Engineer: We're designing a minibinder of 80 residues against AsnC, a transcription regulator from Alphaproteobacteria. These are the two chains.

Target (AsnC): MDGIDQKIIATLRRNARASVSDLALELKISRSTVRSRMERLKSVGDILGYTVVLRGDVFEQPVRGIMMIKIEGKGTQRIVDHLNKMTEVTALHTTNGKWDLIMELGTDTLVHFDDVLRRIRLIDGISASETNLLLSTKRTNEARRNVMLD

Starting binder: MSERAWRRFLRAVERLLRAAERYREENGGDGDFYFELRLSVDEDGRMTLSIYGEASDRRLRRLFRRLARRIRREFREALR

Backbone model:
């Protein structure tokens, strides 16, 4: 991937609806060059696709928490595989010490959140848990969840 | 513990969440407060609850204290 390809990608990151003509004008290259470069970027898998990013995809669910669990026995990978299938589990980490797993949870309602906690506690091999409900987060959004451009 | 009693506890927590959300909306999404609700379940299935809160706004601080007392009461009732 060369400098022209990088400029095309940077423009499309700002505006995925930029036309071949827009790119050609902005980058001062021919439309045929833009077209051939875009076809190559797609064919080699450098561009996998385009999508719509909604507010909900970027911003946190209204009910959030951190849940820590203790696992008895040797079922850790099975439990990890189960948790990774749950859309309400937004991050999952293995740890060392008192707790075996730490996860971040997000749901639309508190009733839904409670249901998720119950389902997790019912998984065979979980012997103890601790859940912290998060009501406020202080952080810099620019350091997180940004789509980076060169 | 009954589902009805547990739902009263959840509703008490929800009142606090809604109060926090209203405060955030009134303050442009960046209110100065912190609230922690921690629910622990030990190896014997025993549940414990810890609540801690801070807010720079005096009215919000009073509201959180009142709601936290209600949450603790409903939790104790739910565990009977």
């Amino acid at each position: 991937m060369d400098g022209i390809d990088q400029k095309i990608i940077a423009t499309l990151r700002r505006n995925a609806r930029a036309s071949v003509s827009d790119l050609a004008l902005e980058l001062k290259i021919s439309r045929s060059t833009v077209r051939s470069r875009m076809e190559r970027l797609k064919s080699v898998g450098d561009i996998l696709g385009y999508t719509v990013v909604l507010r909900g995809d970027v911003f946190e669910q209204p009910v959030r928490g951190i849940m820590m669990i203790k696992i008895e026995g040797k079922g850790t990978q099975r439990i990890v595989d189960h948790l990774n299938k749950m859309t309400e589990v937004t991050a999952l980490h293995t740890t060392n010490g008192k707790w075996d797993l730490i996860m971040e949870l997000g749901t639309d309602t508190l009733v839904h959140f409670d249901d998720v906690l119950r389902r997790i506690r019912l998984i065979d091999g979980i012997s103890a848990s601790e859940t912290n409900l998060l009501l406020s987060t202080k952080r810099t959004n620019e350091a997180r969840r940004n789509v980076m451009l060169d | 513990m009954s589902e009805r009693a547990w739902r009263r506890f959840l509703r008490a927590v929800e009142r606090l969440l809604r109060a926090a959300e209203r405060y955030r909306e009134e303050n442009g999404g960046d209110g100065d407060f912190y609230f922690e609700l921690r629910l622990s379940v030990d190896e014997d299935g025993r549940m414990t609850l810890s609540i801690y809160g801070e807010a720079s706004d005096r009215r919000l601080r009073r509201l959180f204290r009142r709601l936290a007392r209600r949450i603790r009461r409903e939790f104790r009732e739910a565990l009977r």

How does the starting design sit?

Analyst: Its first helix lies against a target helix: E3 forms a salt bridge with target R118, W6 hydrogen-bonds to D114, and L10 and V13 pack on L110. L16 and L17 reach target L135. The binder's first strand pairs with a target strand through backbone hydrogen bonds, L37 with L133, L39 with T131 and V41 with S129, while R38 forms a salt bridge with E130. All of this is modelled, and each verdict on binding is likewise a prediction, derived from how the computed interface rates; nothing is measured.

Engineer: Start with the helix. Would you expect E3R plus L17G to destabilise the complex?

Analyst: Yes, the complex is likely destabilised, and by a wide margin, so the template stays. E3 pairs with target R118, and L17 packs on L133 and L135. The mutant has no reliable predicted pose, so its new contacts can't be read. An arginine at position 3 would probably repel R118, though the two substitutions can't be separated.

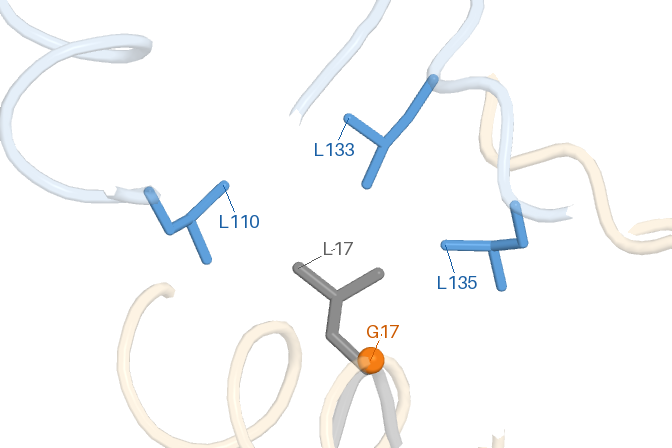
L17G, laid onto the earlier design's pose, with the old side chain gray, the new one orange and target residues L110, L133 and L135 blue. Here and below, any dashes link polar atoms that lie close in one sampled model; only those that persist from model to model count as bonds in the text.

Engineer: Categorise L10F, E14L and R38P together: affinity-enhancing, affinity-reducing or affinity-neutral?

Analyst: Affinity-reducing by prediction, and strongly so; the template is unchanged. L10 packs on target L110 and D114, E14 only grazes L110, and R38 packs on E130 and N132 while bridging to E130. The model can't place this mutant dependably either. Proline can't replace arginine's positive charge beside E130, which is a likely part of the loss.

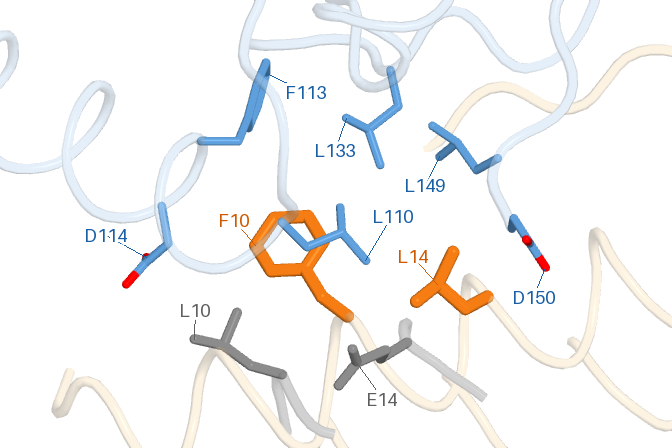
L10F and E14L near target residues L110, D114 and L133.

Engineer: Is binding gained or reduced with V13W, L37H and E43L?

Analyst: Reduced, by a large predicted margin, so this one is dropped. V13 packs on target L110. L37 packs on L133 and shares backbone hydrogen bonds with it. E43 packs on S127 but sits near E72, a like charge. With no trustworthy pose for the mutant, the culprit is uncertain; histidine, more polar than leucine, is probably a poorer partner for L133.

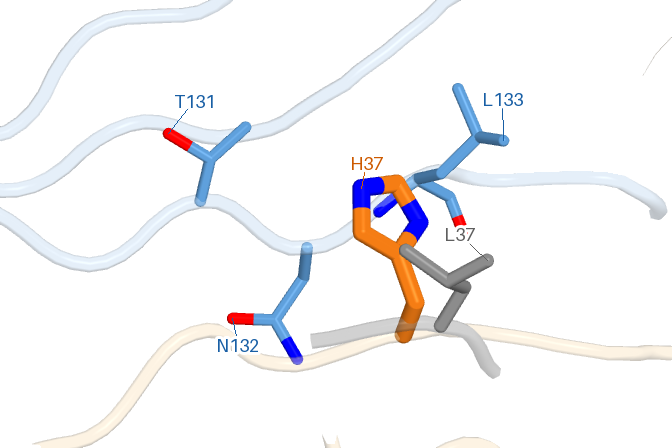
L37H, laid onto the earlier design's pose, beside target residues T131, N132 and L133.

Engineer: Is F35A with Y52F harmful or helpful to the complex with the target?

Analyst: Helpful, according to the prediction, and this mutant becomes the template. A35 still packs on target L135, as F35 does before it. Position 52 has no steady target contact with either residue. The neighbouring F33 even loses its packing on L135, so the contacts don't explain the gain.

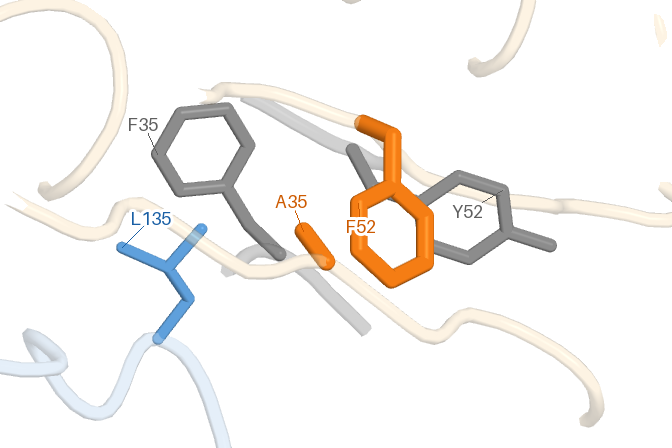
F35A and Y52F, with target residue L135.

Engineer: From that new template, would W6Y likely compromise the hold of the binder on the target?

Analyst: Yes, likely compromising it; the predicted drop is plain, and W6 is kept. Yet tyrosine preserves both listed contacts, the hydrogen bond to target D114 and the packing against it. The contacts therefore don't show why. Tyrosine's smaller aromatic surface is one possible reason.

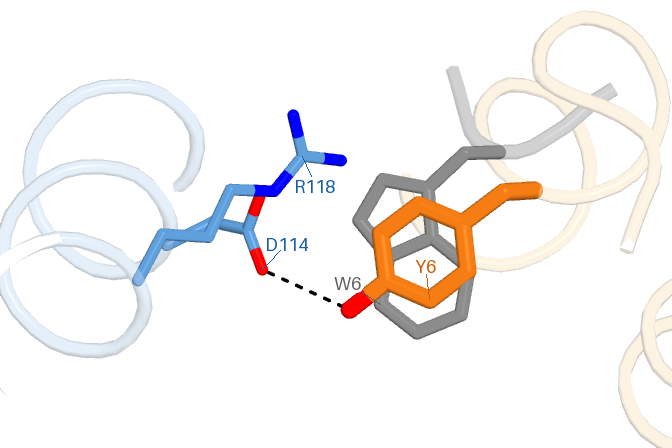
W6Y, with target residues D114 and R118.

Engineer: Now the loop before the strand. Would you expect F33W to destabilise the complex?

Analyst: No, the complex is likely stabilised, and F33W is carried forward. In the template, F33 only brushes target S136 and K138. W33 packs on L135 and S136, and its backbone hydrogen-bonds to K138. Being the larger aromatic, tryptophan probably covers more of this surface, and here no other substitution shares the credit.

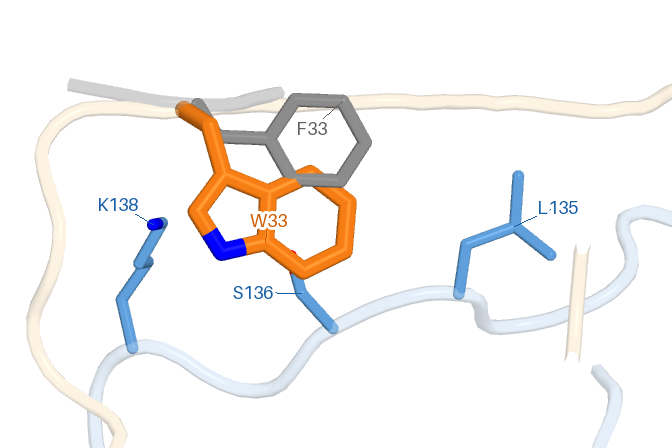
F33W, with target residues L135, S136 and K138.

Engineer: Categorise E36V, S40R and E54N: affinity-enhancing, affinity-reducing or affinity-neutral?

Analyst: Affinity-reducing, by prediction; the template with W33 stays. V36 packs on target N132 where E36 hydrogen-bonds to it. R40 gains a salt bridge with E130 in place of S40's hydrogen bond, and position 54 has no steady contact either way. Elsewhere, L10 loses packing on V111 and L17 on L133. Those losses may outweigh the new salt bridge, but no single substitution can be blamed.

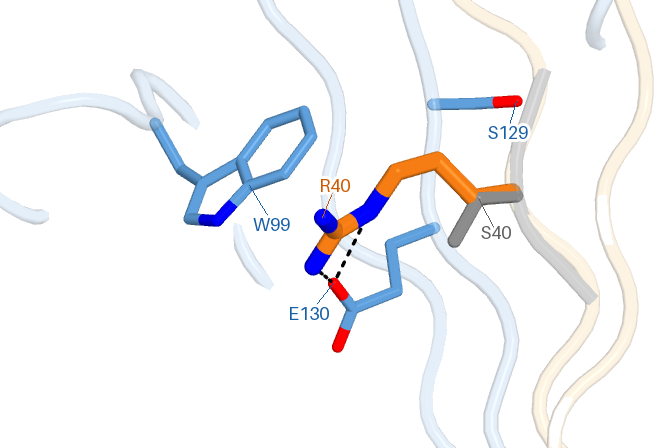
S40R, with target residues W99, S129 and E130.

Engineer: E36V comes back in different company. Is binding gained or reduced with L17R, R24D and E36V?

Analyst: Gained, on the prediction, and all three substitutions enter the template. R17 packs on target V63 and L135, where L17 packs on L133. R24 hydrogen-bonds to the backbone of L135; D24 instead hydrogen-bonds to S136 and bridges to K138. V36 makes only slight contact with N132 and L135. Swapping a positive for a negative charge near K138 may help, but the three changes arrive together.

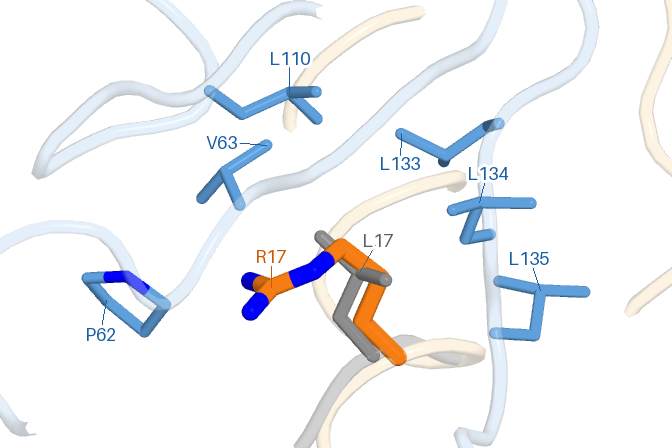
L17R, with target residues V63, L110, L133 and L135.

Engineer: Is L16M with R38M harmful or helpful to the complex?

Analyst: Harmful, with a large predicted loss, so the template holds. M16 packs on target L135, which L16 merely grazes. M38 still packs on E130 but gives up R38's salt bridge with E130 and its contacts with N132, and L37 stops packing on L133. The missing positive charge at position 38 is a likely contributor, since methionine can't pair with E130.

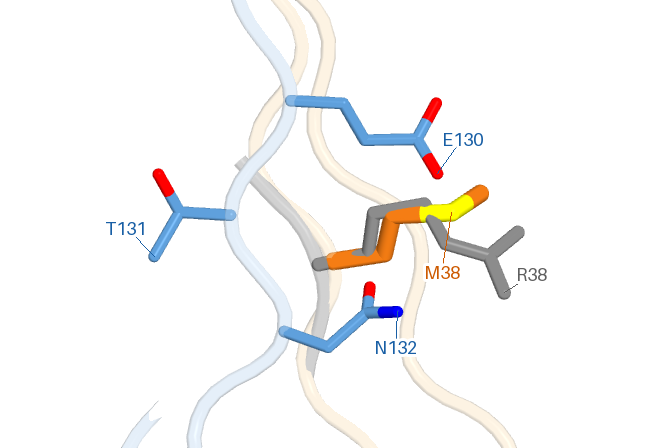
R38M, with target residues E130, T131 and N132.

Engineer: Would L37M, S40D and E43Q likely compromise the hold on the target?

Analyst: Yes, likely compromising it severely, and none of them is kept. L37 packs on target L133 and pairs with its backbone, S40 lies close to S129 and E130, and E43 packs on S127. The mutant's pose can't be trusted, so its contacts stay unknown. An aspartate at position 40 would probably repel E130, though its share of the loss isn't isolated.

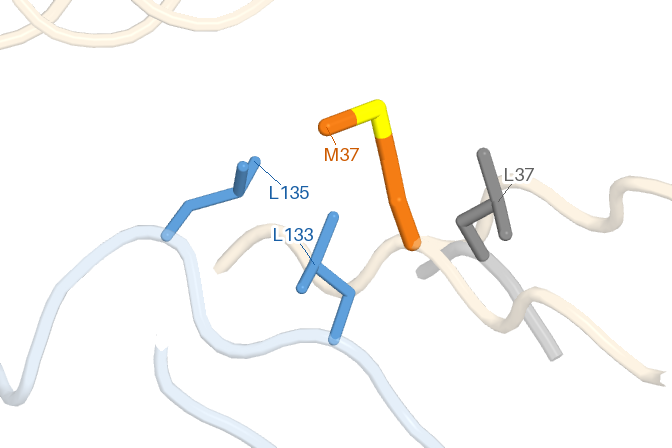
L37M, with target residues L133 and L135.

Engineer: Take position 43 alone, then. Would you expect E43A to destabilise the complex?

Analyst: No, complex stability likely stays the same, and the template keeps E43. A43 still packs on target S127 and adds backbone hydrogen bonds with it, while R7 picks up packing on V111. Removing the like charge near E72 might be expected to help, but the prediction shows no clear benefit.

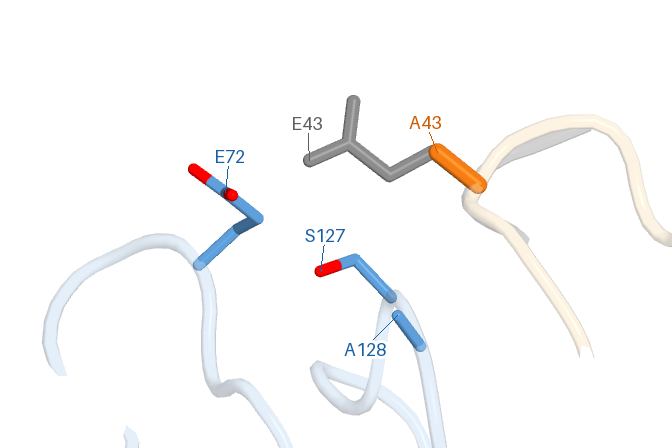
E43A, with target residues E72, S127 and A128.

Engineer: Categorise L10M, R38K and V41T: affinity-enhancing, affinity-reducing or affinity-neutral?

Analyst: Affinity-reducing, with a large predicted drop; the template doesn't move. M10 loses packing on target V111 but keeps L110 and D114. K38 still packs on E130 and N132, without R38's salt bridge to E130 or hydrogen bond to N132. T41 retains V41's contacts with R121 and S129. Lysine is positive too, so charge alone apparently isn't enough at position 38, if that substitution is to blame.

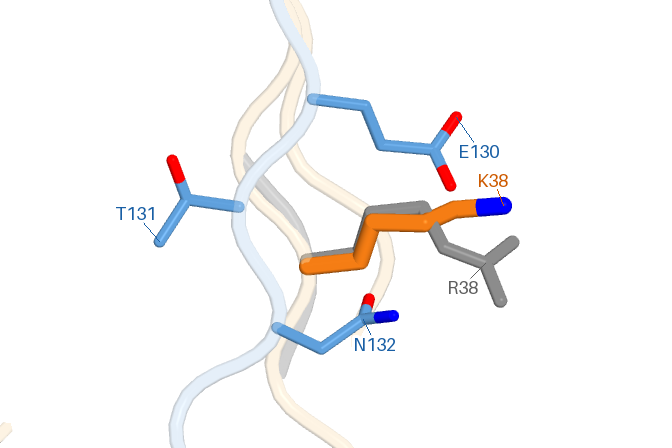
R38K, with target residues E130, T131 and N132.

Engineer: Is binding gained or reduced with E25D, G31P and D42E?

Analyst: Neither; it's predicted to be essentially unchanged, and the template stays. Position 25 has no steady contact, and position 42 only skims target S127 and A128 with either acid. P31 loses G31's backbone hydrogen bond to K138, and D24 loses its salt bridge there. The complex probably depends little on those two K138 contacts.

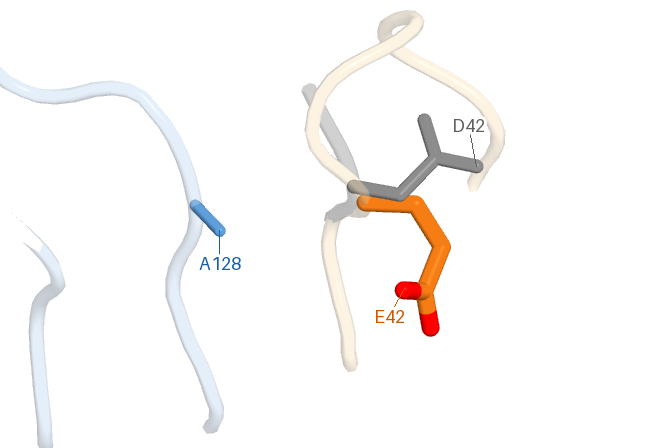
D42E, with target residue A128.

Engineer: Is L37G with R38I harmful or helpful?

Analyst: Harmful, and the predicted loss is large; both original residues remain. L37 packs on target L133, and R38 holds E130 and N132. The model finds no dependable pose for the mutant. Glycine has no side chain to pack and isoleucine has no charge for E130, so both changes plausibly hurt.

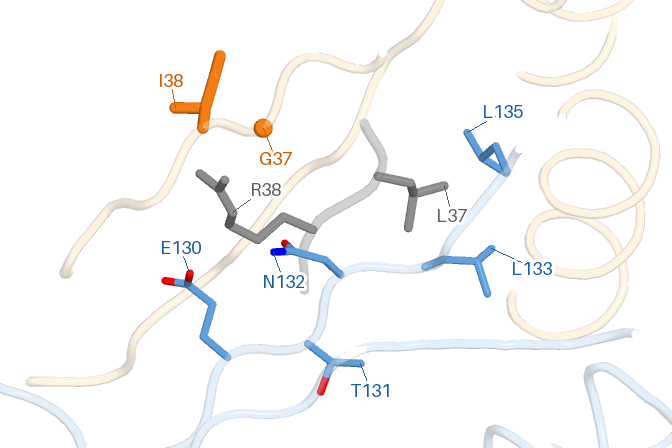
R38I and L37G, laid onto the earlier design's pose, with target residues E130, N132, L133 and L135.

Engineer: Would L16F, D30H and W33D likely compromise the hold of the binder?

Analyst: Unlikely; the hold would probably tighten, and this mutant becomes the template. F16 packs on target L135, which L16 barely reaches. H30 lightly touches K138, and D33 skims T137 and K138 after W33's packing is gone. A35 gains backbone hydrogen bonds with L135 and S136, while R17 loses V63 and D24 loses S136 and K138. Phenylalanine's larger hydrophobic surface may help at position 16, but the gain belongs to the set.

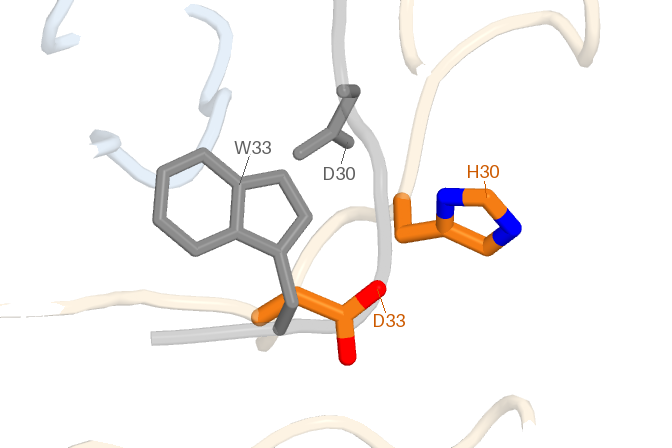
W33D and D30H, with the old binder laid onto the new pose and no target residue close enough to be drawn.

Engineer: From there, would you expect A35N, V36L and M47A to destabilise the complex?

Analyst: Yes, the complex is likely destabilised, and heavily; the template is retained. A35 packs on target L135 and shares backbone hydrogen bonds with L135 and S136, V36 packs on N132, and M47 just grazes R121. No firm pose emerges for the mutant. Asparagine's polarity probably suits L135 poorly, but the other substitutions may matter too.

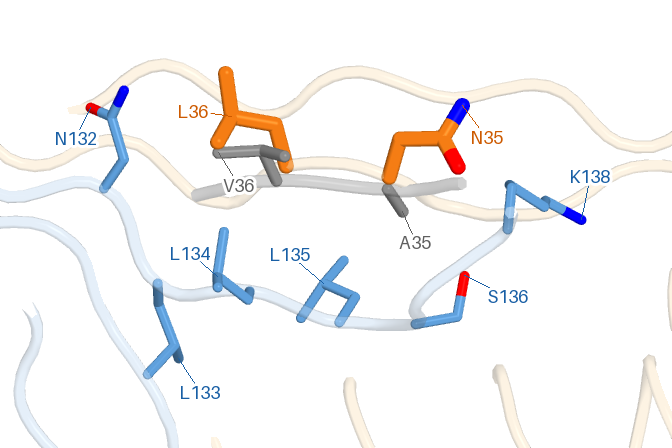
A35N and V36L, with target residues N132, L133, L135 and S136.

Engineer: So which design finishes best?

Analyst: The mutant that brings in L16F, D30H and W33D, on top of the earlier accepted changes. It is predicted to be far better than the starting design.

Final binder: MSERAWRRFLRAVERFRRAAERYDEENGGHGDDYAVLRLSVDEDGRMTLSIFGEASDRRLRRLFRRLARRIRREFREALR

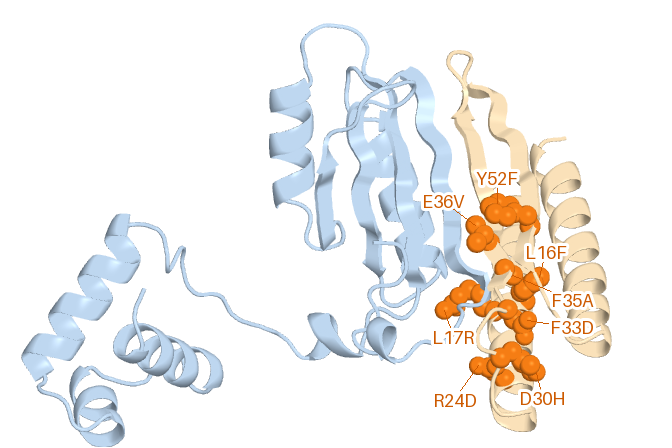
The whole final complex, with the target pale blue, the binder pale orange and the side chains that differ from the start as orange spheres.

Engineer: What does this target want from a binder?

Analyst: The predictions favor a helix and a strand working together. On the helix, keep tryptophan at position 6 near target D114, and hydrophobic residues at 10 and 13 against L110. A glutamate at 3 suits R118. Phenylalanine at 16 and arginine at 17 are both compatible with L135, though each arrives with other changes.

On the strand, keep leucine at 37 and arginine at 38, which meets E130 and N132; every replacement tried at either position falls in a much weaker mutant, always alongside other edits. Small alanine at 35 and valine at 36 fit the best design. Serine at 40 looks safer than either charged residue tried, and position 43 tolerates alanine.

The loop is more flexible: tryptophan at 33 helps on its own, yet aspartate there also belongs to the best design. Avoid putting positive charge against R118 or negative charge against E130, and don't count on a new salt bridge alone to improve the predicted hold.